# Side-chain swaps in a minibinder against FlgN

Target, the FlgN protein from Niallia: MQIETIEASLNDILSLHEDLLKLSFEKKDILIKGDTDQLRAITGKEQKLIKAIQKKDQELQWNCNGFIGSEQKQTTLDDVIKTVDDQTKDILMEIKQKLVEVLGLIKTQNETNQQLINQSLQFIEVSLDLLKPDIDTYNYNRSESKTSYEKERYSIFESKV

Starting minibinder, 63 residues: NQPLRDPIRYLDAMIELIEILIAAQEVIPPIAGEPAPDVSGSRAFVRELKRVRREAARLLAAS

Modelled complex:
């Protein structure tokens, strides 16, 4: 199995993750606007990217296994790097470093996006609470005030416009 | 366009988005050498979204 095929697969995976990061930034703006149609559209694009990444990862794994010839454990890029000359090692390490950086940026942006979604959920929960029977069910502050995952309840029906 | 105009539809979009995000985290390539991310918090968040979606559907159907 040629090392150049592994290098090309790595660059393809990096590019796909850079596209995923770009969508993650676009998703922030859509979440702030609350545009459900745009949320569905960008989620569809993201799903296609994830499927492409899964396919490339399987190809890379298969090529790495073929390069090393080990069938007893999952072959990693580090396993391949240990077996190649210093020039090839430097090339593969540079691509790996870029991918690790992009993955970190994706993680950070996804955490921001999840916080925005959580804020919307809290708003919706308070709206639902206004629809519940009030007192004979709970007051709550017995059990609810000690919930560590707690989120303040939010109204779902802020307006009937 | 506002979440509050159709909260069921907005919640469904949010659930789908987080489920896709979980799947994305599970495809980290072996080349990263990083431990697989712990997605248990995101899975718990999906369960909470689904709970709220069910409650919203029930309350809106009753009104």
């Amino acid at each position: 199995m040629q090392i150049e095929t592994i290098e090309a697969s790595l660059n393809d995976i990096l590019s796909l993750h850079e596209d995923l990061l770009k969508l993650s930034f676009e998703k922030k703006d859509i979440l702030i606007k609350g545009d459900t149609d745009q949320l569905r559209a960008i989620t569809g694009k993201e799903q296609k990217l994830i499927k492409a990444i899964q396919k490339k990862d399987q190809e890379l794994q298969w090529n790495c296994n073929g390069f090393i010839g080990s069938e007893q454990k999952q072959t990693t890029l580090d396993d391949v790097i240990k077996t190649v000359d210093d020039q090839t090692k430097d090339i593969l390490m540079e691509i790996k470093q870029k991918l690790v950086e992009v993955l970190g940026l994706i993680k950070t942006q996804n955490e921001t996006n999840q916080q925005l979604i959580n804020q919307s959920l809290q708003f919706i929960e308070v709206s639902l609470d206004l629809l519940k029977p009030d007192i004979d069910t709970y007051n709550y502050n017995r059990s609810e005030s000690k919930t560590s995952y707690e989120k303040e309840r939010y109204s779902i029906f802020e307006s009937k416009v | 366009n506002q979440p509050l105009r159709d909260p069921i539809r907005y919640l469904d979009a949010m659930i789908e988005l987080i489920e896709i995000l979980i799947a994305a985290q599970e495809v980290i390539p072996p080349i990263a050498g990083e431990p697989a991310p712990d997605v248990s918090g995101s899975r718990a968040f999906v369960r909470e979204l689904k709970r709220v979606r069910r409650e919203a559907a029930r309350l809106l159907a009753a009104s």

The site lay mostly along the target's helices, mixing nonpolar residues such as L39, I50, L99, I117 and L121 with polar and charged ones such as K27, N110, Q114, E125 and K132. The binder met it with two helices joined by a loop. All structures and changes in binding described here were computed, and none was measured.

Each round applied one or more swaps to the current lead, meaning the best design up to that point. Swaps always refer to the binder, and target residues are marked as such.

## Round 1: I31T

Binder I31, at the end of helix 1, rested against target L60, L77 and L99. With I31T introduced, predicted affinity fell, and the starting design remained the current lead. Threonine found no lasting partner, and the binder shifted. In this background, the nonpolar contact probably helped hold it in place.

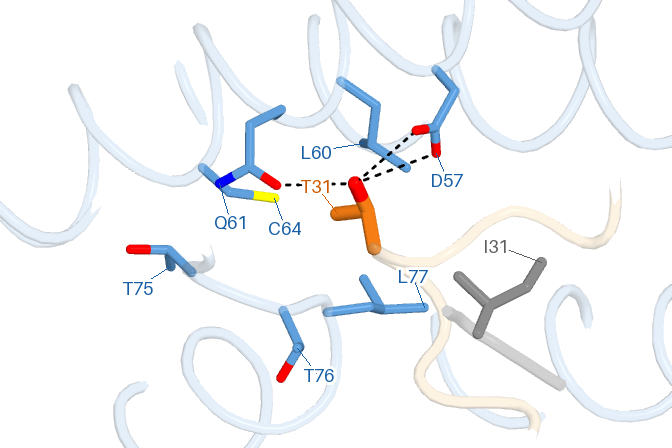
I31T (old side chain gray, new orange) with target D57, L60 and L77 (blue), the old binder overlaid on the new pose. Only one of the repeated predictions is pictured each time, with dashes for its possible hydrogen bonds; the discussion ignores those that don't recur across predictions.

## Round 2: F45L

Binder F45, in helix 2, lay against target Q114, I117, N118 and L121. In the model, F45L seemed to favor complex formation strongly, and it became the current lead. Leucine kept those partners except L121, while binder Y10, A13 and M14 gained contacts with target T36, L39 and S120, respectively. Removing the bulky ring may have let helix 1 settle more closely.

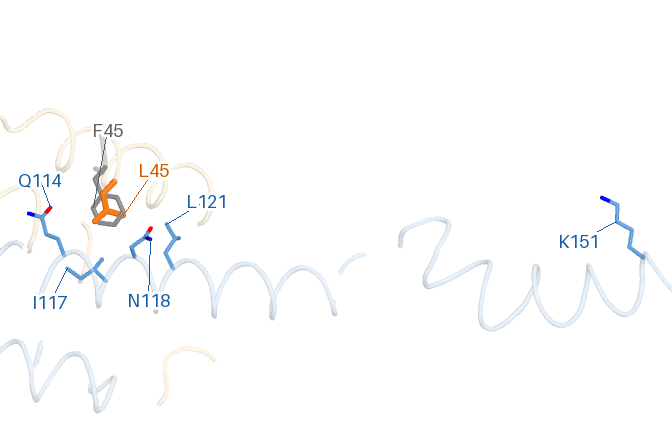
F45L beside target Q114, I117, N118 and L121.

## Round 3: L17H

Binder L17, midway along helix 1, touched target K27 and T43. L17H left predicted binding essentially unchanged and was not kept. Histidine hydrogen-bonded to both residues and reached target L39. The new bonds may only have repaid the cost of taking a sizeable polar ring out of water.

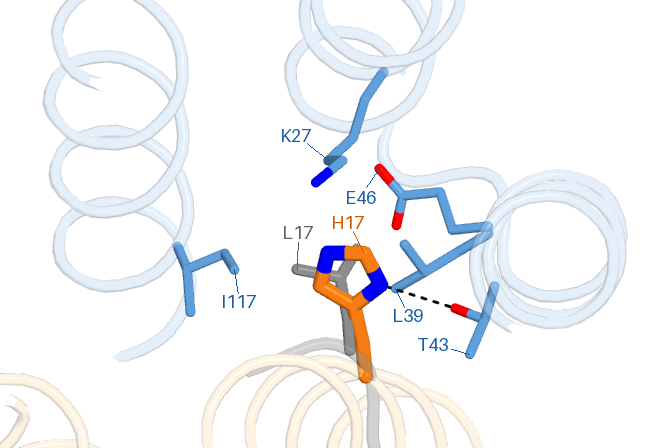
L17H beside target K27, L39 and T43.

## Round 4: I31T

In the current lead, binder I31 touched target I13 as well as L60, L77 and L99. With I31T, the binder ended up with about the same predicted affinity, and isoleucine stayed. Threonine only grazed target K96, but no shift of the binder followed. Perhaps the seating gained with F45L made this end less important than in round 1.

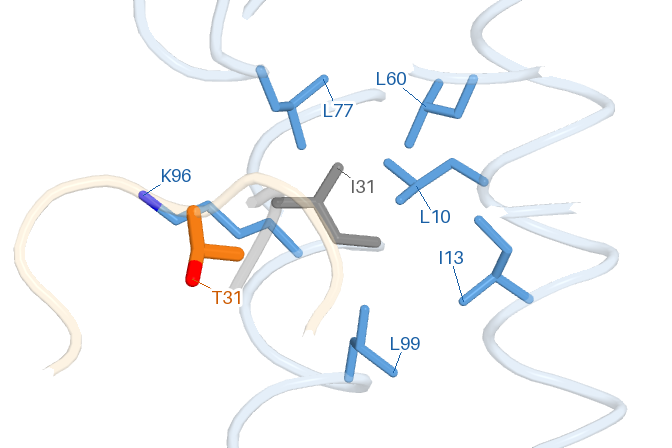
I31T among target I13, L60, L77, K96 and L99.

## Round 5: E55M

Binder E55, in helix 2, formed a salt bridge with target K132. With E55M introduced, predicted affinity fell sharply, and the swap was dropped. Methionine made no persistent contact, and the binder adopted a different pose. An uncharged side chain cannot form the bridge, which probably helped align helix 2.

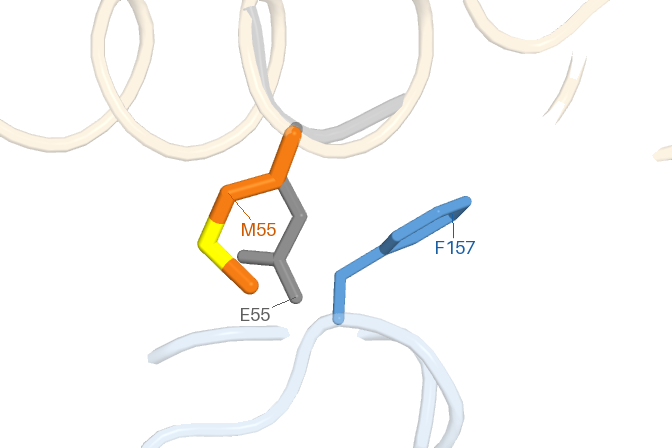
E55M with target F157, the old binder overlaid on the new pose.

## Round 6: A13G

Binder A13, in helix 1, set its methyl group against target L39. Relative to the current lead, A13G was predicted to disfavor complex formation strongly, so alanine stayed. Glycine lost the contact, and the binder sat differently. Besides offering less nonpolar surface, glycine makes a backbone more flexible and may have loosened this stretch of helix.

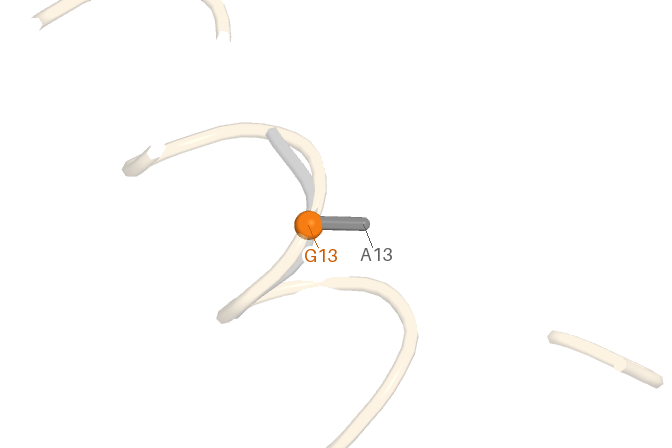
A13G, the old binder overlaid on the new pose, with no target residue near enough to draw.

## Round 7: I31V+E34K+E55A

Binder I31 sat among target I13, L60, L77 and L99, loop residue E34 brushed target V100, and E55 paired with target K132. Together the swaps greatly weakened predicted binding and were discarded. In a different pose, V31 and K34 merely skimmed target K107 and E111, and A55 had no stable partner. Losing the salt bridge is a plausible cause, given round 5, but was not isolated here.

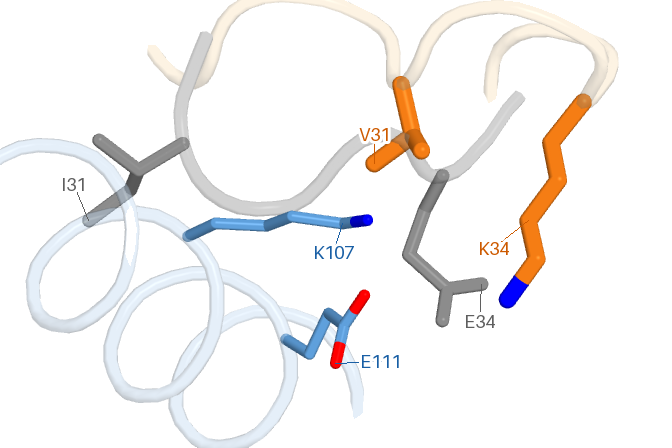
I31V+E34K with target K107 and E111, the old binder overlaid on the new pose.

## Round 8: P30Q+E48M+R51Y

Binder P30, in helix 1, had no regular partner. In helix 2, E48 grazed target L121 and R51 formed a salt bridge with target E125. With these swaps, the binder ended up binding far worse in the prediction, and none was kept. It could not be placed reliably, so no new contacts explain the result, although tyrosine would lack the charge that paired with target E125.

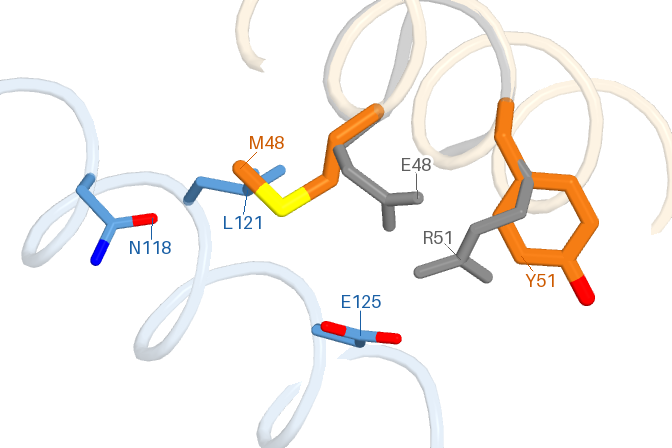
E48M+R51Y with target N118, L121 and E125, the variant overlaid on the earlier pose.

## Round 9: I20S

Binder I20, in helix 1, leaned on target T43 and Q47. With I20S introduced, predicted affinity held steady, and the current lead stood. Serine made only glancing contacts, while target R40 gained a contact with binder A13 and a salt bridge with binder E16. These gains may have offset the lost packing.

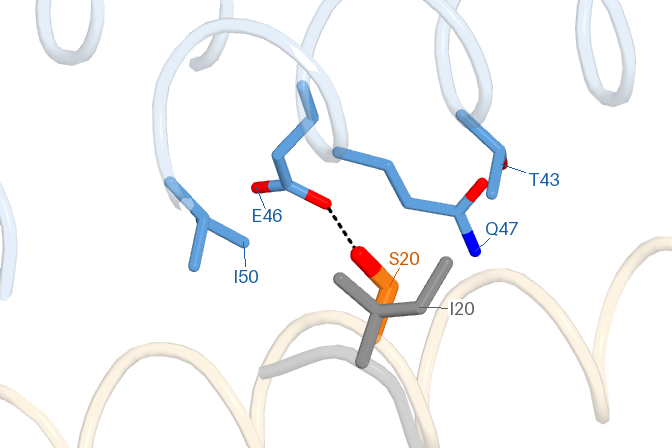
I20S beside target T43, E46, Q47 and I50.

## Round 10: L17S

Binder L17 still lay against target K27 and T43. In the model, L17S seemed to favor complex formation, and it was carried forward. Serine hydrogen-bonded to target K27, and binder I20 reached target E46. Histidine had also bonded to that lysine without benefit, so the advantage probably came from being small as well as polar.

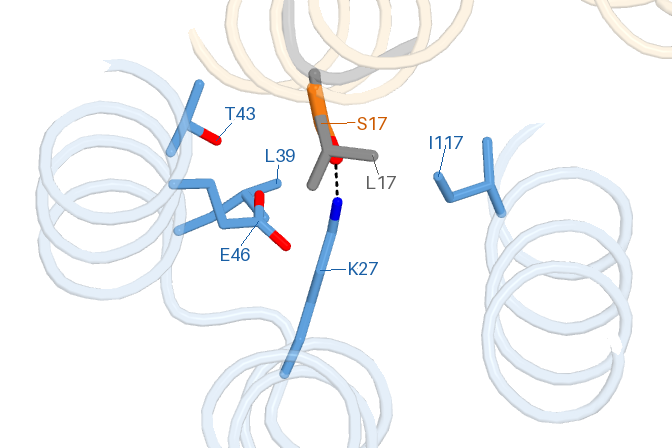
L17S beside target K27, L39, T43 and E46.

## Round 11: P7A+L21D+Q25E

In helix 1, binder P7 brushed target I124, L21 lightly met target K27, I50 and N110, and Q25 had no consistent partner. The combination strengthened predicted binding and became the current lead.

A7 remained peripheral. D21 formed a salt bridge with target K27, hydrogen-bonded to target Q114 and rested against target N110, despite the nearby negative charge of target E46. E25 hydrogen-bonded to target N110. Acidic side chains plausibly suited this polar patch, though no single swap can take the credit.

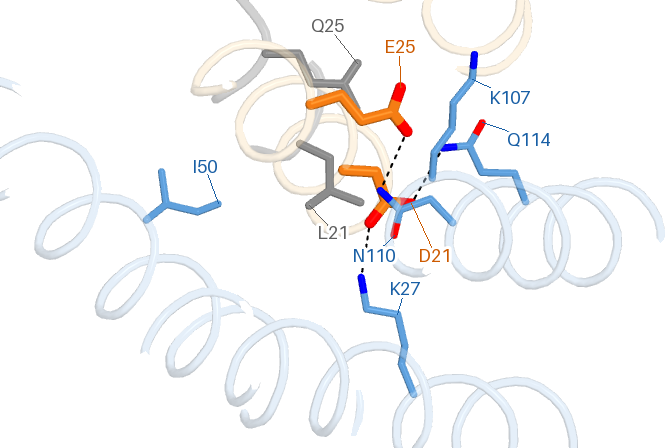
L21D+Q25E beside target K27, K107, N110 and Q114.

## Round 12: I28L

Binder I28, late in helix 1, now contacted target L103. As for I28L, the binder was predicted to bind about as well as before, and the swap was set aside. Leucine met the same residue, so exchanging side chains of equal size and similar chemistry probably changed little.

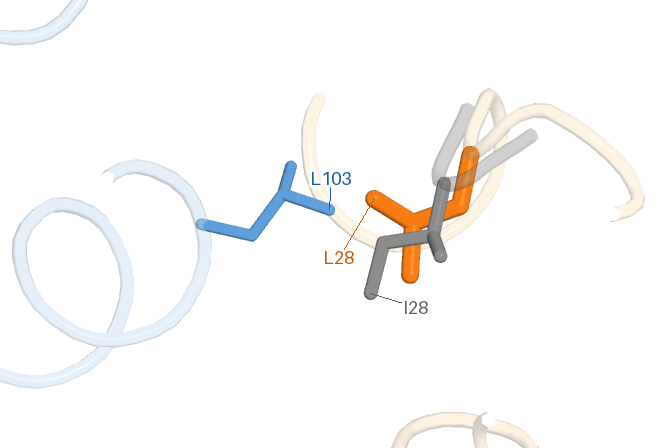
I28L beside target L103.

## Round 13: D21V+L45P+L49V

Binder D21 engaged target K27, N110 and Q114, while L45 and L49 in helix 2 together covered target Q114, I117, N118 and L121. With these swaps introduced, predicted affinity fell, and the current lead stood. V21 retained only target N110, P45 only target Q114, and V49 only target L121. Lost polar bonds, thinner packing and proline's tendency to break helices could all have contributed.

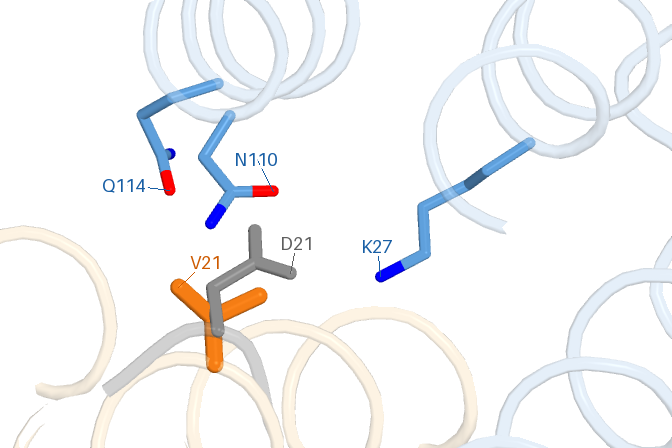
D21V beside target K27, N110 and Q114.

## Round 14: I18V

Binder I18, in helix 1, lay against target Q114 and I117. Relative to the current lead, I18V seemed to leave modelled complex formation unaffected and was not adopted. Valine kept both partners, suggesting that isoleucine's extra carbon added little.

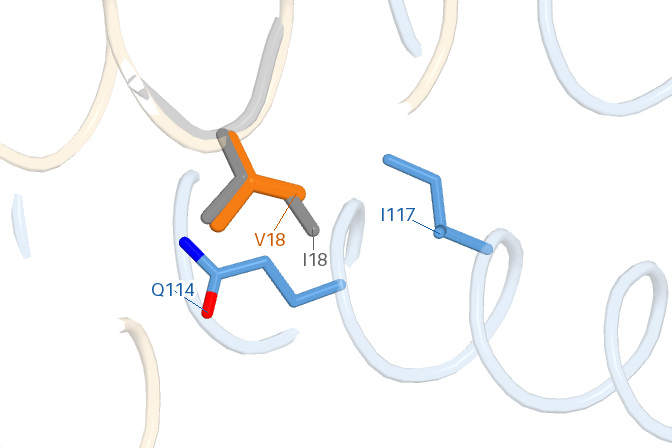
I18V beside target Q114 and I117.

## Round 15: E34V

Binder E34, in the loop, rested on target V100. E34V left predicted binding about the same, and glutamate stayed. Valine only brushed that residue, so its shorter reach may have cancelled any benefit of a nonpolar match.

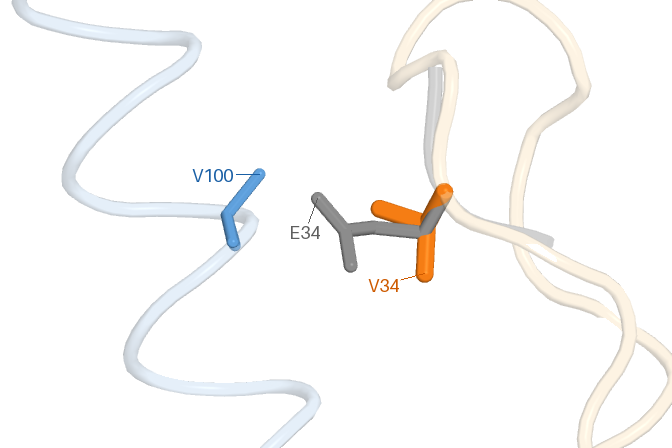
E34V beside target V100.

## Round 16: Y10H

Binder Y10, early in helix 1, touched target G34 and T36. With Y10H, the binder ended up with similar predicted affinity, and tyrosine was retained. Histidine stayed against target G34 and hydrogen-bonded to target T36. Either ring apparently suited this edge of a target loop.

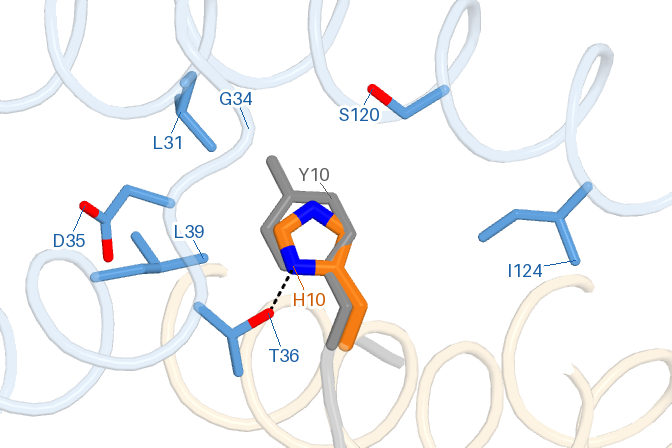
Y10H beside target G34, D35, T36 and L39.

## Round 17: A13I

Binder A13 now touched target L39 and R40. With A13I introduced, computed affinity held steady, and the swap was not kept. Isoleucine met the same residues, but binder E16 lost its salt bridge to target R40. The position seemed to accept extra bulk without profiting from it.

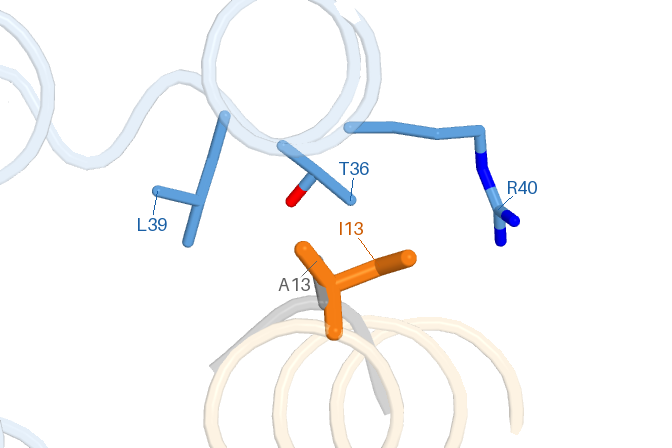
A13I beside target T36, L39 and R40.

## Round 18: A24Y+P30K+S42R

Binder A24, in helix 1, sat against target I50, P30 grazed target D57, and S42, in helix 2, hydrogen-bonded to target Q114. The combination was predicted to disfavor complex formation and was dropped. Y24 hydrogen-bonded to target H17 and pressed against target L20, I50 and I106, but K30 had no stable partner and R42 lost the hydrogen bond. The binder shifted, costing its I18, I20 and D21 some contacts. Added bulk may have displaced it, though the swaps' effects cannot be separated.

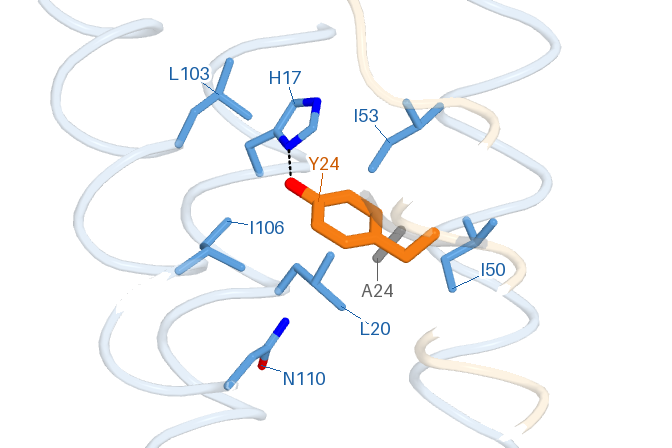
A24Y among target H17, L20, I50 and I106.

## Round 19: I28G

Binder I28 still rested against target L103. I28G strengthened predicted binding and became the current lead. Glycine only skimmed target H17 and L103, but binder E25 settled against target K107 and N110, and binder D21 gained a backbone hydrogen bond with target N110. Removing bulk, which leucine had preserved, may have eased the fit. Similar gains appeared in neutral rounds, however, so the contacts do not fully explain the improvement.

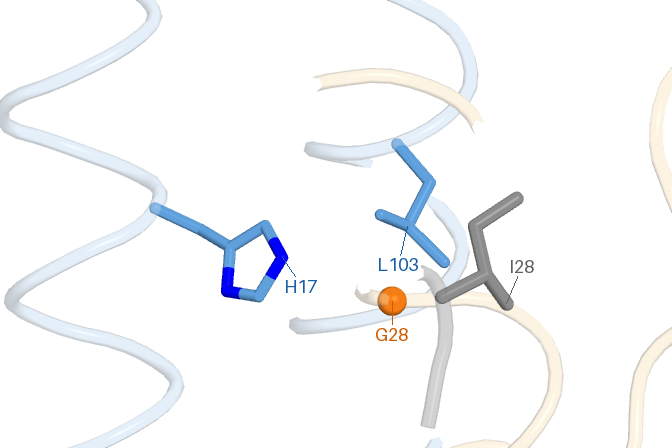
I28G beside target H17 and L103.

## The best design: P7A+L17S+L21D+Q25E+I28G+F45L

The highest-ranked sequence was: NQPLRDAIRYLDAMIESIEIDIAAEEVGPPIAGEPAPDVSGSRALVRELKRVRREAARLLAAS

It was predicted to bind far better than the starting design, and its interface was modelled with confidence.

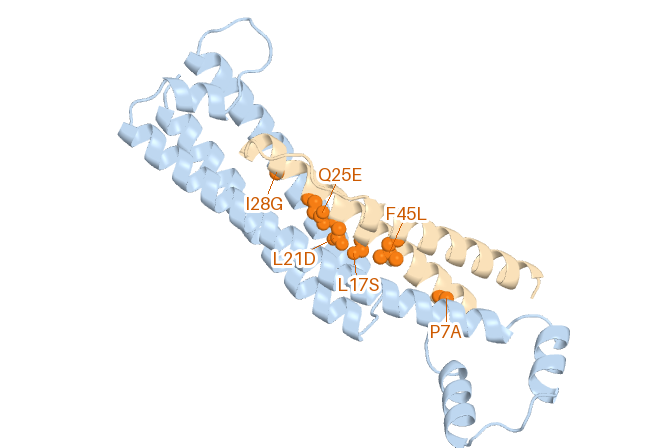
The final complex, with the target pale blue, the binder pale orange and side chains that differ from the start as orange spheres.

## What FlgN wants from a binder

The predictions favored a polar centre on binder helix 1: a small hydrogen-bonding residue at 17 facing target K27, and acidic residues at 21 and 25, introduced only in combination, facing target K27, K107, N110 and Q114. Around it, binder M14, I18, L45 and L49 gave nonpolar cover to target I117, while V52, A56 and L59 continued along target L121 and L128. Charged R51 and E55 paired with target E125 and K132.

Less bulk was favored at binder 45, where leucine beat phenylalanine, and at 28, where glycine beat isoleucine. The single swaps tried at 10, 18, 20 and 34 made little difference, and the value of isoleucine at 31 depended on the background.

The predictions argued against glycine at binder 13 and against removing the charge at 55. Less directly, because these came in combinations, they disfavored losing the charge at 21 or 51, putting proline in helix 2, and crowding 24 and 42 with large side chains.